# Substitutions in an antibody against ribosomal protein uL24

The target is large ribosomal subunit protein uL24 from Thermosipho melanesiensis.

Target sequence: MARKIKKGDTVKVLSGKDKGKTGEVVTVIPKEDKVVVRGVNIVKRHQRPNAQMRQGGIIEKEAPIYVCKVALVCPSCGQATRVGFRFLDDGRKVRYCKKCGEVIDK

Starting antibody Fv, with each chain numbered sequentially: VH: QVQLVQSGAEVKKPGASVKVSCKASGYTFTYHEINWVRQAPGQGLEWMGWINPYDGDTDYAQKVQGRVTMTADTSTSTAYMDLRSLRSDDTAVYYCARRREEDYHYLLDVWGQGTTVTVSS VL: DIVMTQTPLSLSVTPGQPASISCKSSQSLLNNRGKTRLYWYLQKPGQPPQLLIYEASNRLSGVPDRFSGSGSGTDFTLKISRVEAEDVGIYYCMQMRRFPITFGQGTKVEIK

Co-folded model of the target and the binder:
């Protein structure tokens, strides 16, 4: 199955503590059906000392969230939307916005 | 030459169903959506919905939601619009139209010849 | 839904004279990629609609240059610089910015 949410997409959080936030997808974790979204699901982690950060401590980092908790923000109409798939004339399979019908990929 | 050819005129009674066909030729059928638009006598154009022939995905106008089913048969390059529980105000000419995308330009450019559906007692 | 309002609804024109049709949308038709999803159609008697102008101002190939589209946002105009007998019919504006696709009420153009 072609992937509906990709790295680089802008998404809107649909539920939970971050409901209504938008952010860029920085990582997709297909095996867990999760994504990491910039500024969303911030958790605190203990950072051990290492060669790059000699002084450990508590850092904030985005944790994965289930892909079903986000919707793509269409780059054409700006609405949070479900996506479908279609072909371009050159044979490429691309995503389209179900709310305005416009191609998302390019 | 891109062409959409529709099935012939139909006369129906209230409560019946009608299934209009739209056969496409001259392009790759699964690459472009088919829209259905109707026009009651002496009235303007009303969008009914559309189908993506690639995966059968549809979206319907709220006025006909629940009474319409749009399908596509990729083996015959034919789209269908099935309208159920017909009422006298469903009397109209029914058009299919292809929506083409090229380099972010969207055109509802090729229309079928129209299918007259008359609903009378 | 985006409501499309055309004026006038009827227009009687002496041959060779200009005609102008207005279309207003209830919401902007300019999308976030800078594209305006406004279209003009002519429906001649007994025929399906024919696309004339796509995306507000672009003439479809084969459409005479006496037809021109203009406007932006919510306010659009179709102009015919010199109306000919073959231009008789009903003109519709249409939007594809968002589903449902919606049309104006139509403007009937006839020769007097």
């Amino acid at each position: 199955m072609a992937r509906k949410i990709k790295k680089g997409d802008t998404v809107k959080v649909l539920s939970g503590k971050d409901k209504g936030k938008t952010g860029e997808v920085v990582t997709v974790i297909p095996k867990e059906d999760k994504v990491v979204v910039r500024g969303v699901n911030i958790v605190k982690r203990h950072q051990r000392p290492n060669a790059q950060m000699r002084q450990g401590g508590i850092i904030e980092k985005e944790a994965p969230i289930y892909v079903c908790k986000v919707a793509l923000v269409c780059p054409s109409c700006g609405q949070a939307t479900r996506v479908g798939f279609r072909f371009l004339d050159d044979g490429r399979k691309v995503r389209y916005c179900k709310k305005c019908g416009e191609v998302i990929d390019k | 030459q891109v062409q959409l050819v529709q099935s012939g005129a139909e006369v129906k009674k209230p409560g019946a169903s009608v299934k209009v066909s739209c056969k496409a030729s001259g392009y790759t059928f699964t690459y472009h959506e088919i829209n259905w638009v109707r026009q009651a006598p002496g009235q303007g154009l009303e969008w009914m919905g559309w189908i993506n022939p690639y995966d059968g995905d549809t979206d319907y106008a709220q006025k006909v939601q629940g009474r319409v089913t749009m399908t596509a048969d990729t083996s015959t390059s034919t789209a269908y619009m099935d309208l159920r529980s017909l009422r006298s105000d469903d009397t109209a000419v029914y058009y299919c139209a292809r929506r083409r995308e090229e380099d972010y330009h969207y055109l509802l450019d090729v229309w079928g010849q129209g299918t007259t559906v008359t609903v009378s007692s | 839904d985006i409501v499309m309002t055309q004026t006038p609804l009827s227009l009687s024109v002496t041959p060779g004279q200009p005609a102008s049709i207005s279309c207003k949308s209830s919401q902007s038709l300019l999308n976030n990629r800078g594209k305006t999803r406004l279209y003009w159609y002519l429906q001649k008697p007994g025929q399906p609609p024919q696309l004339l102008i796509y995306e507000a101002s672009n003439r479809l190939s084969g459409v005479p240059d006496r037809f021109s589209g203009s406007g932006s946002g919510t306010d659009f105009t179709l102009k015919i610089s010199r109306v000919e007998a073959e231009d008789v019919g009903i003109y519709y504006c249409m939007q594809m910015r968002r589903f449902p696709i919606t049309f104006g009420q139509g403007t009937k153009v006839e020769i007097k």

All structures and binding effects described here are computed, not measured.

1. We begin with light Arg98Ser, in CDR-L3, which is predicted to strengthen binding. The arginine rests against target Gln79, whereas the serine only grazes target Gln79, Lys99 and Cys100. Better packing therefore seems an unlikely cause, and the benefit may come from removing a positive charge near target Lys99. This variant becomes our working design.

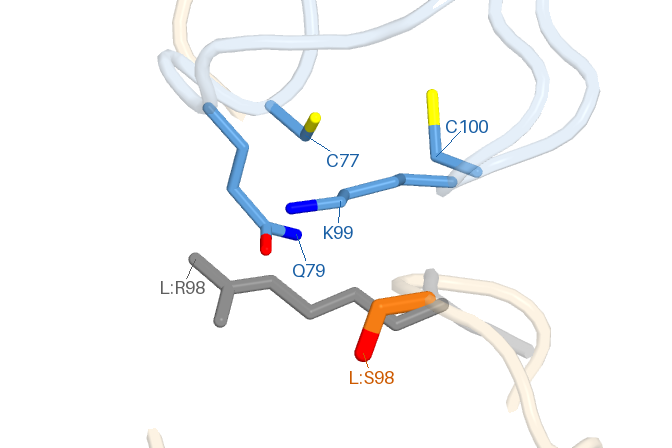
Light Arg98Ser, with the old side chain in gray, the new one in orange, and target Cys77, Gln79, Lys99 and Cys100 in blue. These views use one predicted model apiece and draw its polar contacts as dashes; the text goes by what most predictions agree on, which may be fewer bonds.

2. Heavy Trp50Ile, in CDR-H2, gives a predicted loss. The tryptophan lies against target Tyr96 and Gly101, while isoleucine keeps no lasting contact with the target. The hydrogen bond from heavy Asp57 to target Tyr96 also goes. Both side chains are hydrophobic, so what we miss is probably the reach and broad face of the indole ring. We keep the tryptophan.

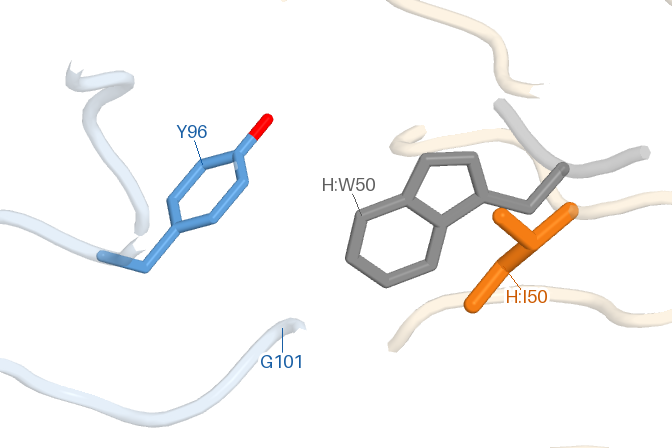
Heavy Trp50Ile beside target Tyr96 and Gly101.

3. Next comes heavy Asp57Ser/light Met96His, in CDR-H2 and CDR-L3, and predicted binding stays about the same. The aspartate forms a hydrogen bond with target Tyr96 and a salt bridge with target Lys98. Serine hydrogen-bonds to both, which may make up for the missing charge. At light 96, either residue merely brushes target Cys100 and Glu102. Neither substitution is carried forward.

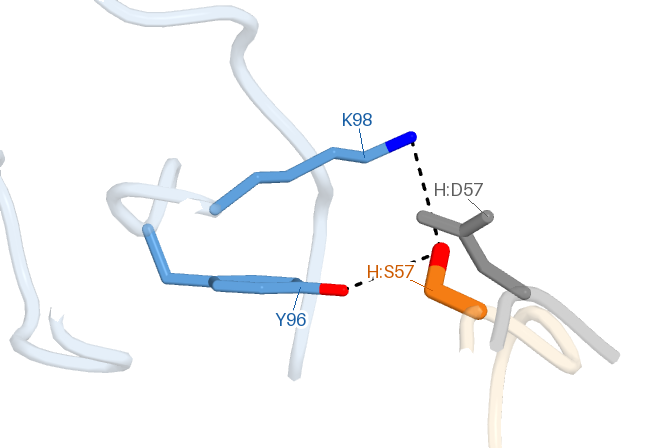
Heavy Asp57Ser with target Tyr96 and Lys98.

4. Heavy Arg99Ser/light Ser98Gln, in CDR-H3 and CDR-L3, is predicted to weaken binding. The arginine, although close to the like charge of target Arg86, presses on target Gly101 and hydrogen-bonds to its backbone. Serine loses that hold. At light 98, glutamine makes the same faint contacts as serine. The heavy substitution is thus the likelier cause, but this pair cannot separate the two. We drop both.

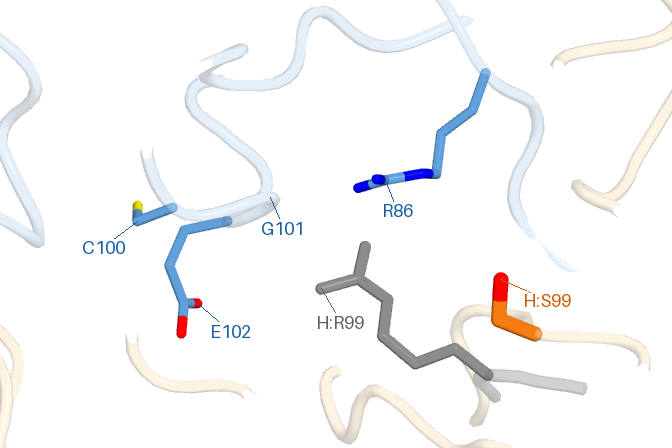
Heavy Arg99Ser among target Arg86, Cys100, Gly101 and Glu102.

5. With light Arg97Leu, in CDR-L3, the prediction is essentially unchanged. The arginine leans on target Cys77, while leucine only skims target Cys77 and Cys100. Elsewhere, heavy Glu101 gains a salt bridge to target Lys106, and heavy His32 loses its hydrogen bond to target Asp89, so the shifts may offset one another. The working design keeps its arginine.

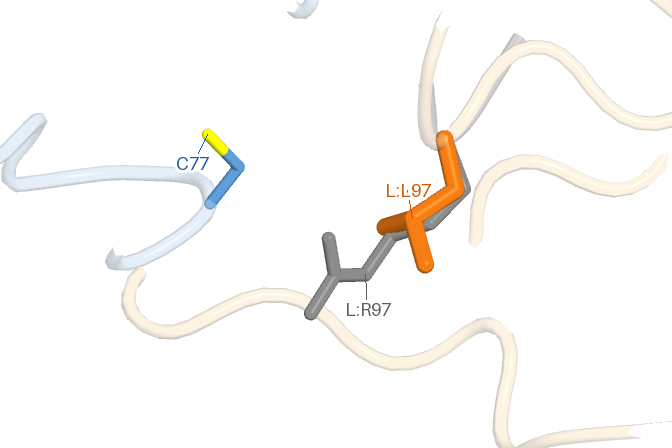
Light Arg97Leu next to target Cys77.

6. Light Phe99Tyr, also in CDR-L3, brings a slight predicted gain. Both residues make a backbone-to-backbone hydrogen bond with target Lys99 and cover target Lys99, Cys100 and Gly101, though tyrosine gives up the contact with target Lys98. Heavy Arg99 adds a hydrogen bond to the backbone of target Cys100. The new hydroxyl has no evident target partner, so the benefit may be indirect. Tyrosine joins the working design.

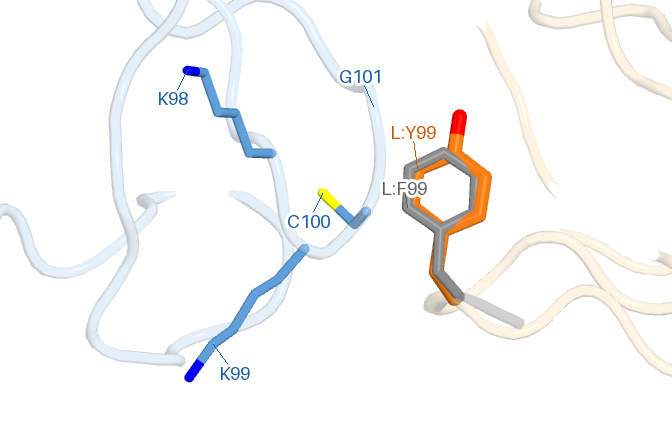
Light Phe99Tyr alongside target Lys98, Lys99, Cys100 and Gly101.

7. Light Arg97Ala makes little predicted difference. Like leucine, alanine reduces the packing against target Cys77 to a passing touch, and this time neighbouring light Ser98 picks up a hydrogen bond to target Gln79. With arginine, leucine and alanine faring alike, neither charge nor length seems to matter much here. We leave the working design as it is.

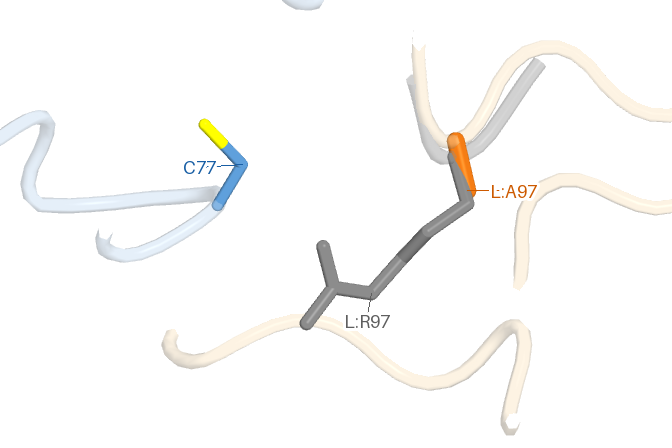
Light Arg97Ala with target Cys77.

8. For light Tyr99Met, the result is a predicted loss. Methionine preserves the backbone hydrogen bond to target Lys99 and still lies against target Lys99 and Cys100, but it no longer covers target Gly101. Heavy Trp50 also trades its contact with target Tyr96 for one with target Gly101. A flexible, unbranched side chain may support this junction of the heavy and light chains less well. Tyrosine stays.

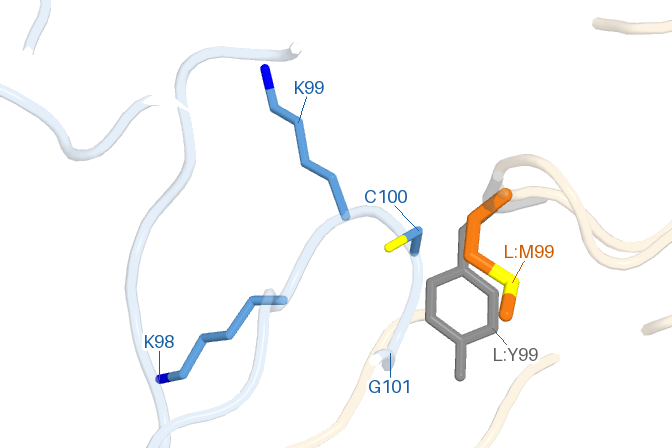
Light Tyr99Met beside target Lys98, Lys99, Cys100 and Gly101.

9. Light Asn31His, in CDR-L1, is predicted to weaken binding greatly. The asparagine sits against target Ser76 and hydrogen-bonds to target Glu102. Histidine does both and adds packing against that glutamate, so the local contacts do not explain the result. Farther away, heavy Tyr31 loses contact with target Leu88 and Asp89, hinting that the larger ring shifts how the antibody sits. We retain asparagine.

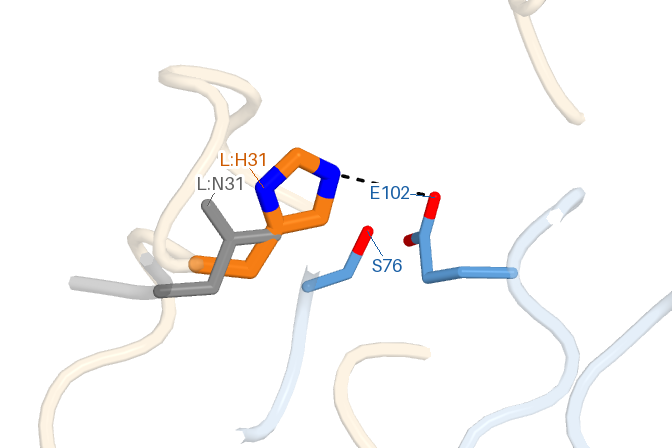
Light Asn31His with target Ser76 and Glu102.

10. Heavy Glu33Leu, in CDR-H1, yields a small predicted gain. The glutamate forms a salt bridge with target Arg86 in the starting complex, but in the working design it only grazes target Tyr96, as does the leucine. Meanwhile, light Tyr99 gains contact with target Lys98. One reading is that a nonpolar residue suits this spot better than a charge with no target partner. We carry leucine forward.

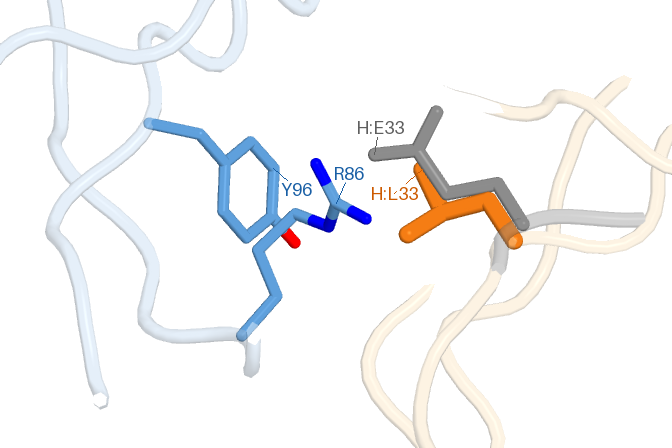
Heavy Glu33Leu near target Arg86 and Tyr96.

11. Light Tyr99Ile leaves predicted binding roughly level. Of the target stretch from Lys98 to Gly101 that tyrosine covers, isoleucine holds only Lys99, with the backbone hydrogen bond intact. Heavy Leu33 and Trp50 gain packing on target Tyr96 and Gly101, respectively, which may compensate. A ring is apparently not essential, though the contacts do not clearly tell us why isoleucine is tolerated when methionine is not. We stay with tyrosine.

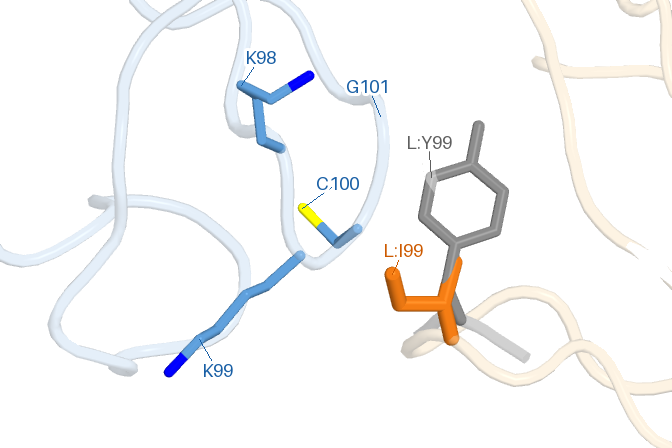
Light Tyr99Ile and target Lys98, Lys99, Cys100 and Gly101.

12. Light Asn32Leu/Ser98Ile, in CDR-L1 and CDR-L3, is predicted to strengthen binding slightly. Leucine keeps the asparagine's packing and backbone-to-backbone hydrogen bond with target Ser76. Isoleucine settles against target Gln79, which serine hardly reaches, restoring a contact of the original arginine without its charge. That could explain the improvement, but we cannot credit either substitution alone. Both enter the working design.

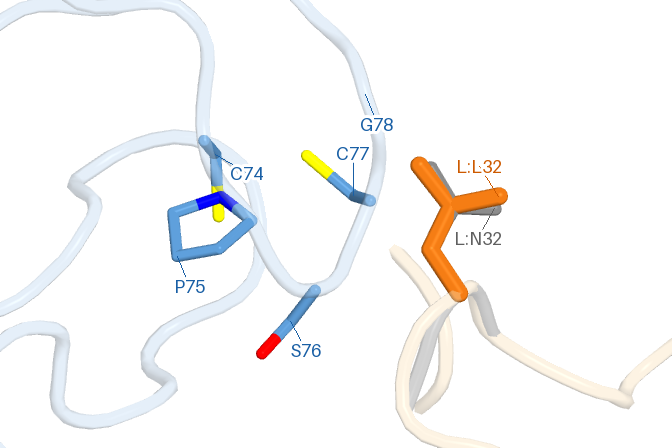
Light Asn32Leu beside target Cys74, Pro75, Ser76, Cys77 and Gly78.

13. Heavy Tyr104Gln, in CDR-H3, is predicted to be about neutral. The tyrosine rests on target Lys106, and glutamine finds no stable target partner. Heavy Glu101, however, gains a salt bridge with target Arg86. Either the ring contributes little or the new pairing makes up for it. The substitution is not kept.

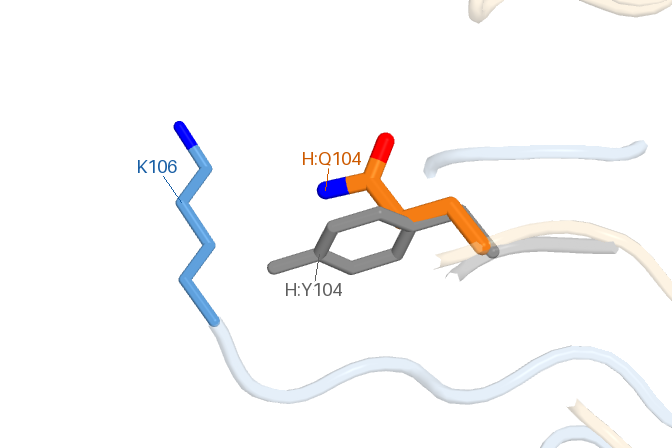
Heavy Tyr104Gln with target Lys106.

14. Light Leu32Ile produces no appreciable predicted change. Isoleucine retains the packing and backbone hydrogen bond with target Ser76 and also reaches target Pro75, while heavy Tyr106 loses its packing against target Val103. Asparagine, leucine and isoleucine all make the same main-chain bond, which may be why this position accepts different side chains. Leucine remains.

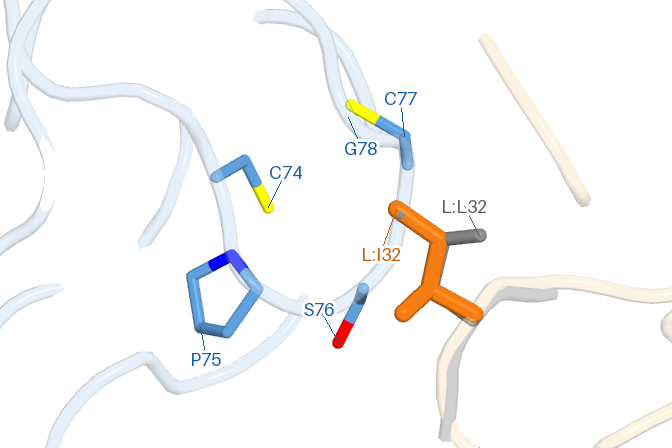
Light Leu32Ile alongside target Cys74, Pro75, Ser76, Cys77 and Gly78.

15. Heavy Asn52Trp/light Arg37Asn, in CDR-H2 and CDR-L1, gives a large predicted loss. Heavy Asn52 hydrogen-bonds to target Tyr96 and the backbone of target Phe85, and tryptophan replaces those bonds with bulk against target Phe85, Arg86 and Phe87. At light 37, the salt bridge to target Glu102 becomes a hydrogen bond. Heavy Tyr31 also loses much of its grip, including its backbone bond to target Arg86. Crowding, lost polar pairing or both could be responsible, and we keep neither substitution.

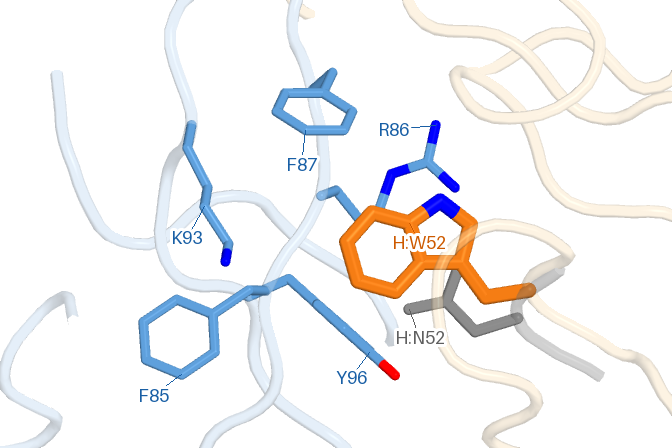
Heavy Asn52Trp among target Phe85, Arg86, Phe87, Lys93 and Tyr96.

16. With heavy Tyr31Val, in CDR-H1, predicted binding is much the same. Valine keeps the backbone hydrogen bond to target Arg86 and the contacts with target Leu88 and Asp89, but lets go of target Phe87. This suggests that the placement of the main chain matters more here than the ring. The working design is unchanged.

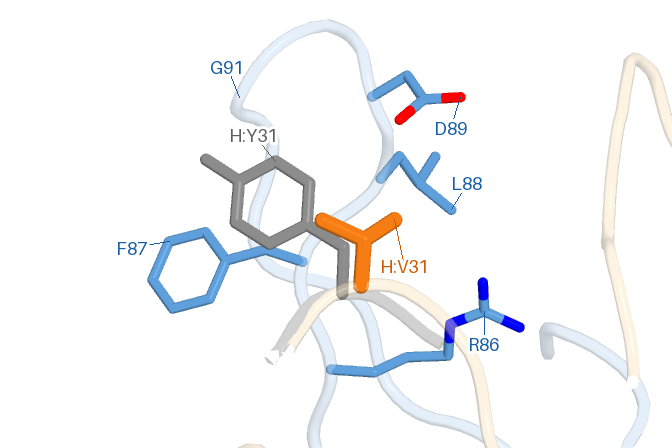
Heavy Tyr31Val with target Arg86, Phe87, Leu88, Asp89 and Gly91.

The best design overall is variant 12, which carries heavy Glu33Leu and light Asn32Leu/Arg98Ile/Phe99Tyr. Together, these substitutions amount to a large predicted gain over the starting antibody, and the interface is modelled with confidence.

Final sequence: VH: QVQLVQSGAEVKKPGASVKVSCKASGYTFTYHLINWVRQAPGQGLEWMGWINPYDGDTDYAQKVQGRVTMTADTSTSTAYMDLRSLRSDDTAVYYCARRREEDYHYLLDVWGQGTTVTVSS VL: DIVMTQTPLSLSVTPGQPASISCKSSQSLLNLRGKTRLYWYLQKPGQPPQLLIYEASNRLSGVPDRFSGSGSGTDFTLKISRVEAEDVGIYYCMQMRIYPITFGQGTKVEIK

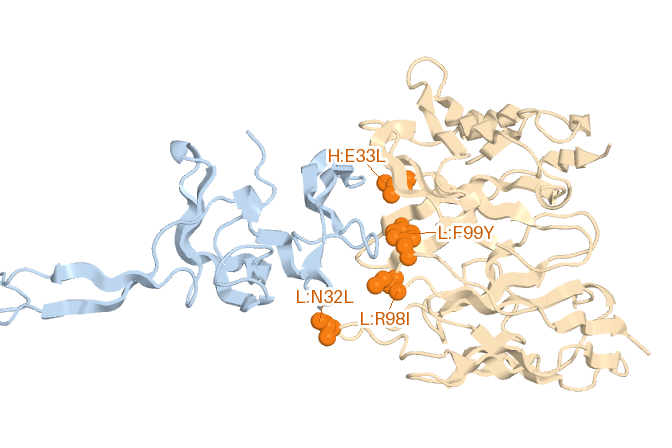
The whole final complex, with the target in pale blue, the antibody in pale orange, and side chains that differ from the start as orange spheres.

So what does this target want from a binder? Along the target strands that carry Phe85 to Leu88 and Tyr96, the predictions favor a broad aromatic residue at heavy 50 and, slightly, leucine over glutamate at heavy 33. Heavy 31 can be tyrosine or valine, both of which keep its backbone bond to target Arg86. Heavy Tyr54 also covers this patch, though no variant tests it.

On the target loops around Ser76 and from Lys98 to Lys106, the predictions favor a compact amide at light 31, tyrosine or isoleucine at light 99, and an uncharged residue at light 98. Light Arg33 and heavy Tyr106 supply further, untested hydrogen bonds here. Paired substitutions suggest preserving three polar anchors: heavy Asn52 at target Phe85 and Tyr96, heavy Arg99 at the backbone of target Cys100 and Gly101, and light Arg37 at target Glu102. There appears to be more freedom at light 32, light 97 and heavy 104.

The predictions argue against isoleucine at heavy 50, methionine at light 99 and, most strongly, histidine at light 31 or the pair heavy Asn52Trp/light Arg37Asn. Both large predicted losses come from variants that put a ring in place of a hydrogen-bonding asparagine. The predicted gains come from keeping those polar anchors and making modest, uncharged substitutions around them.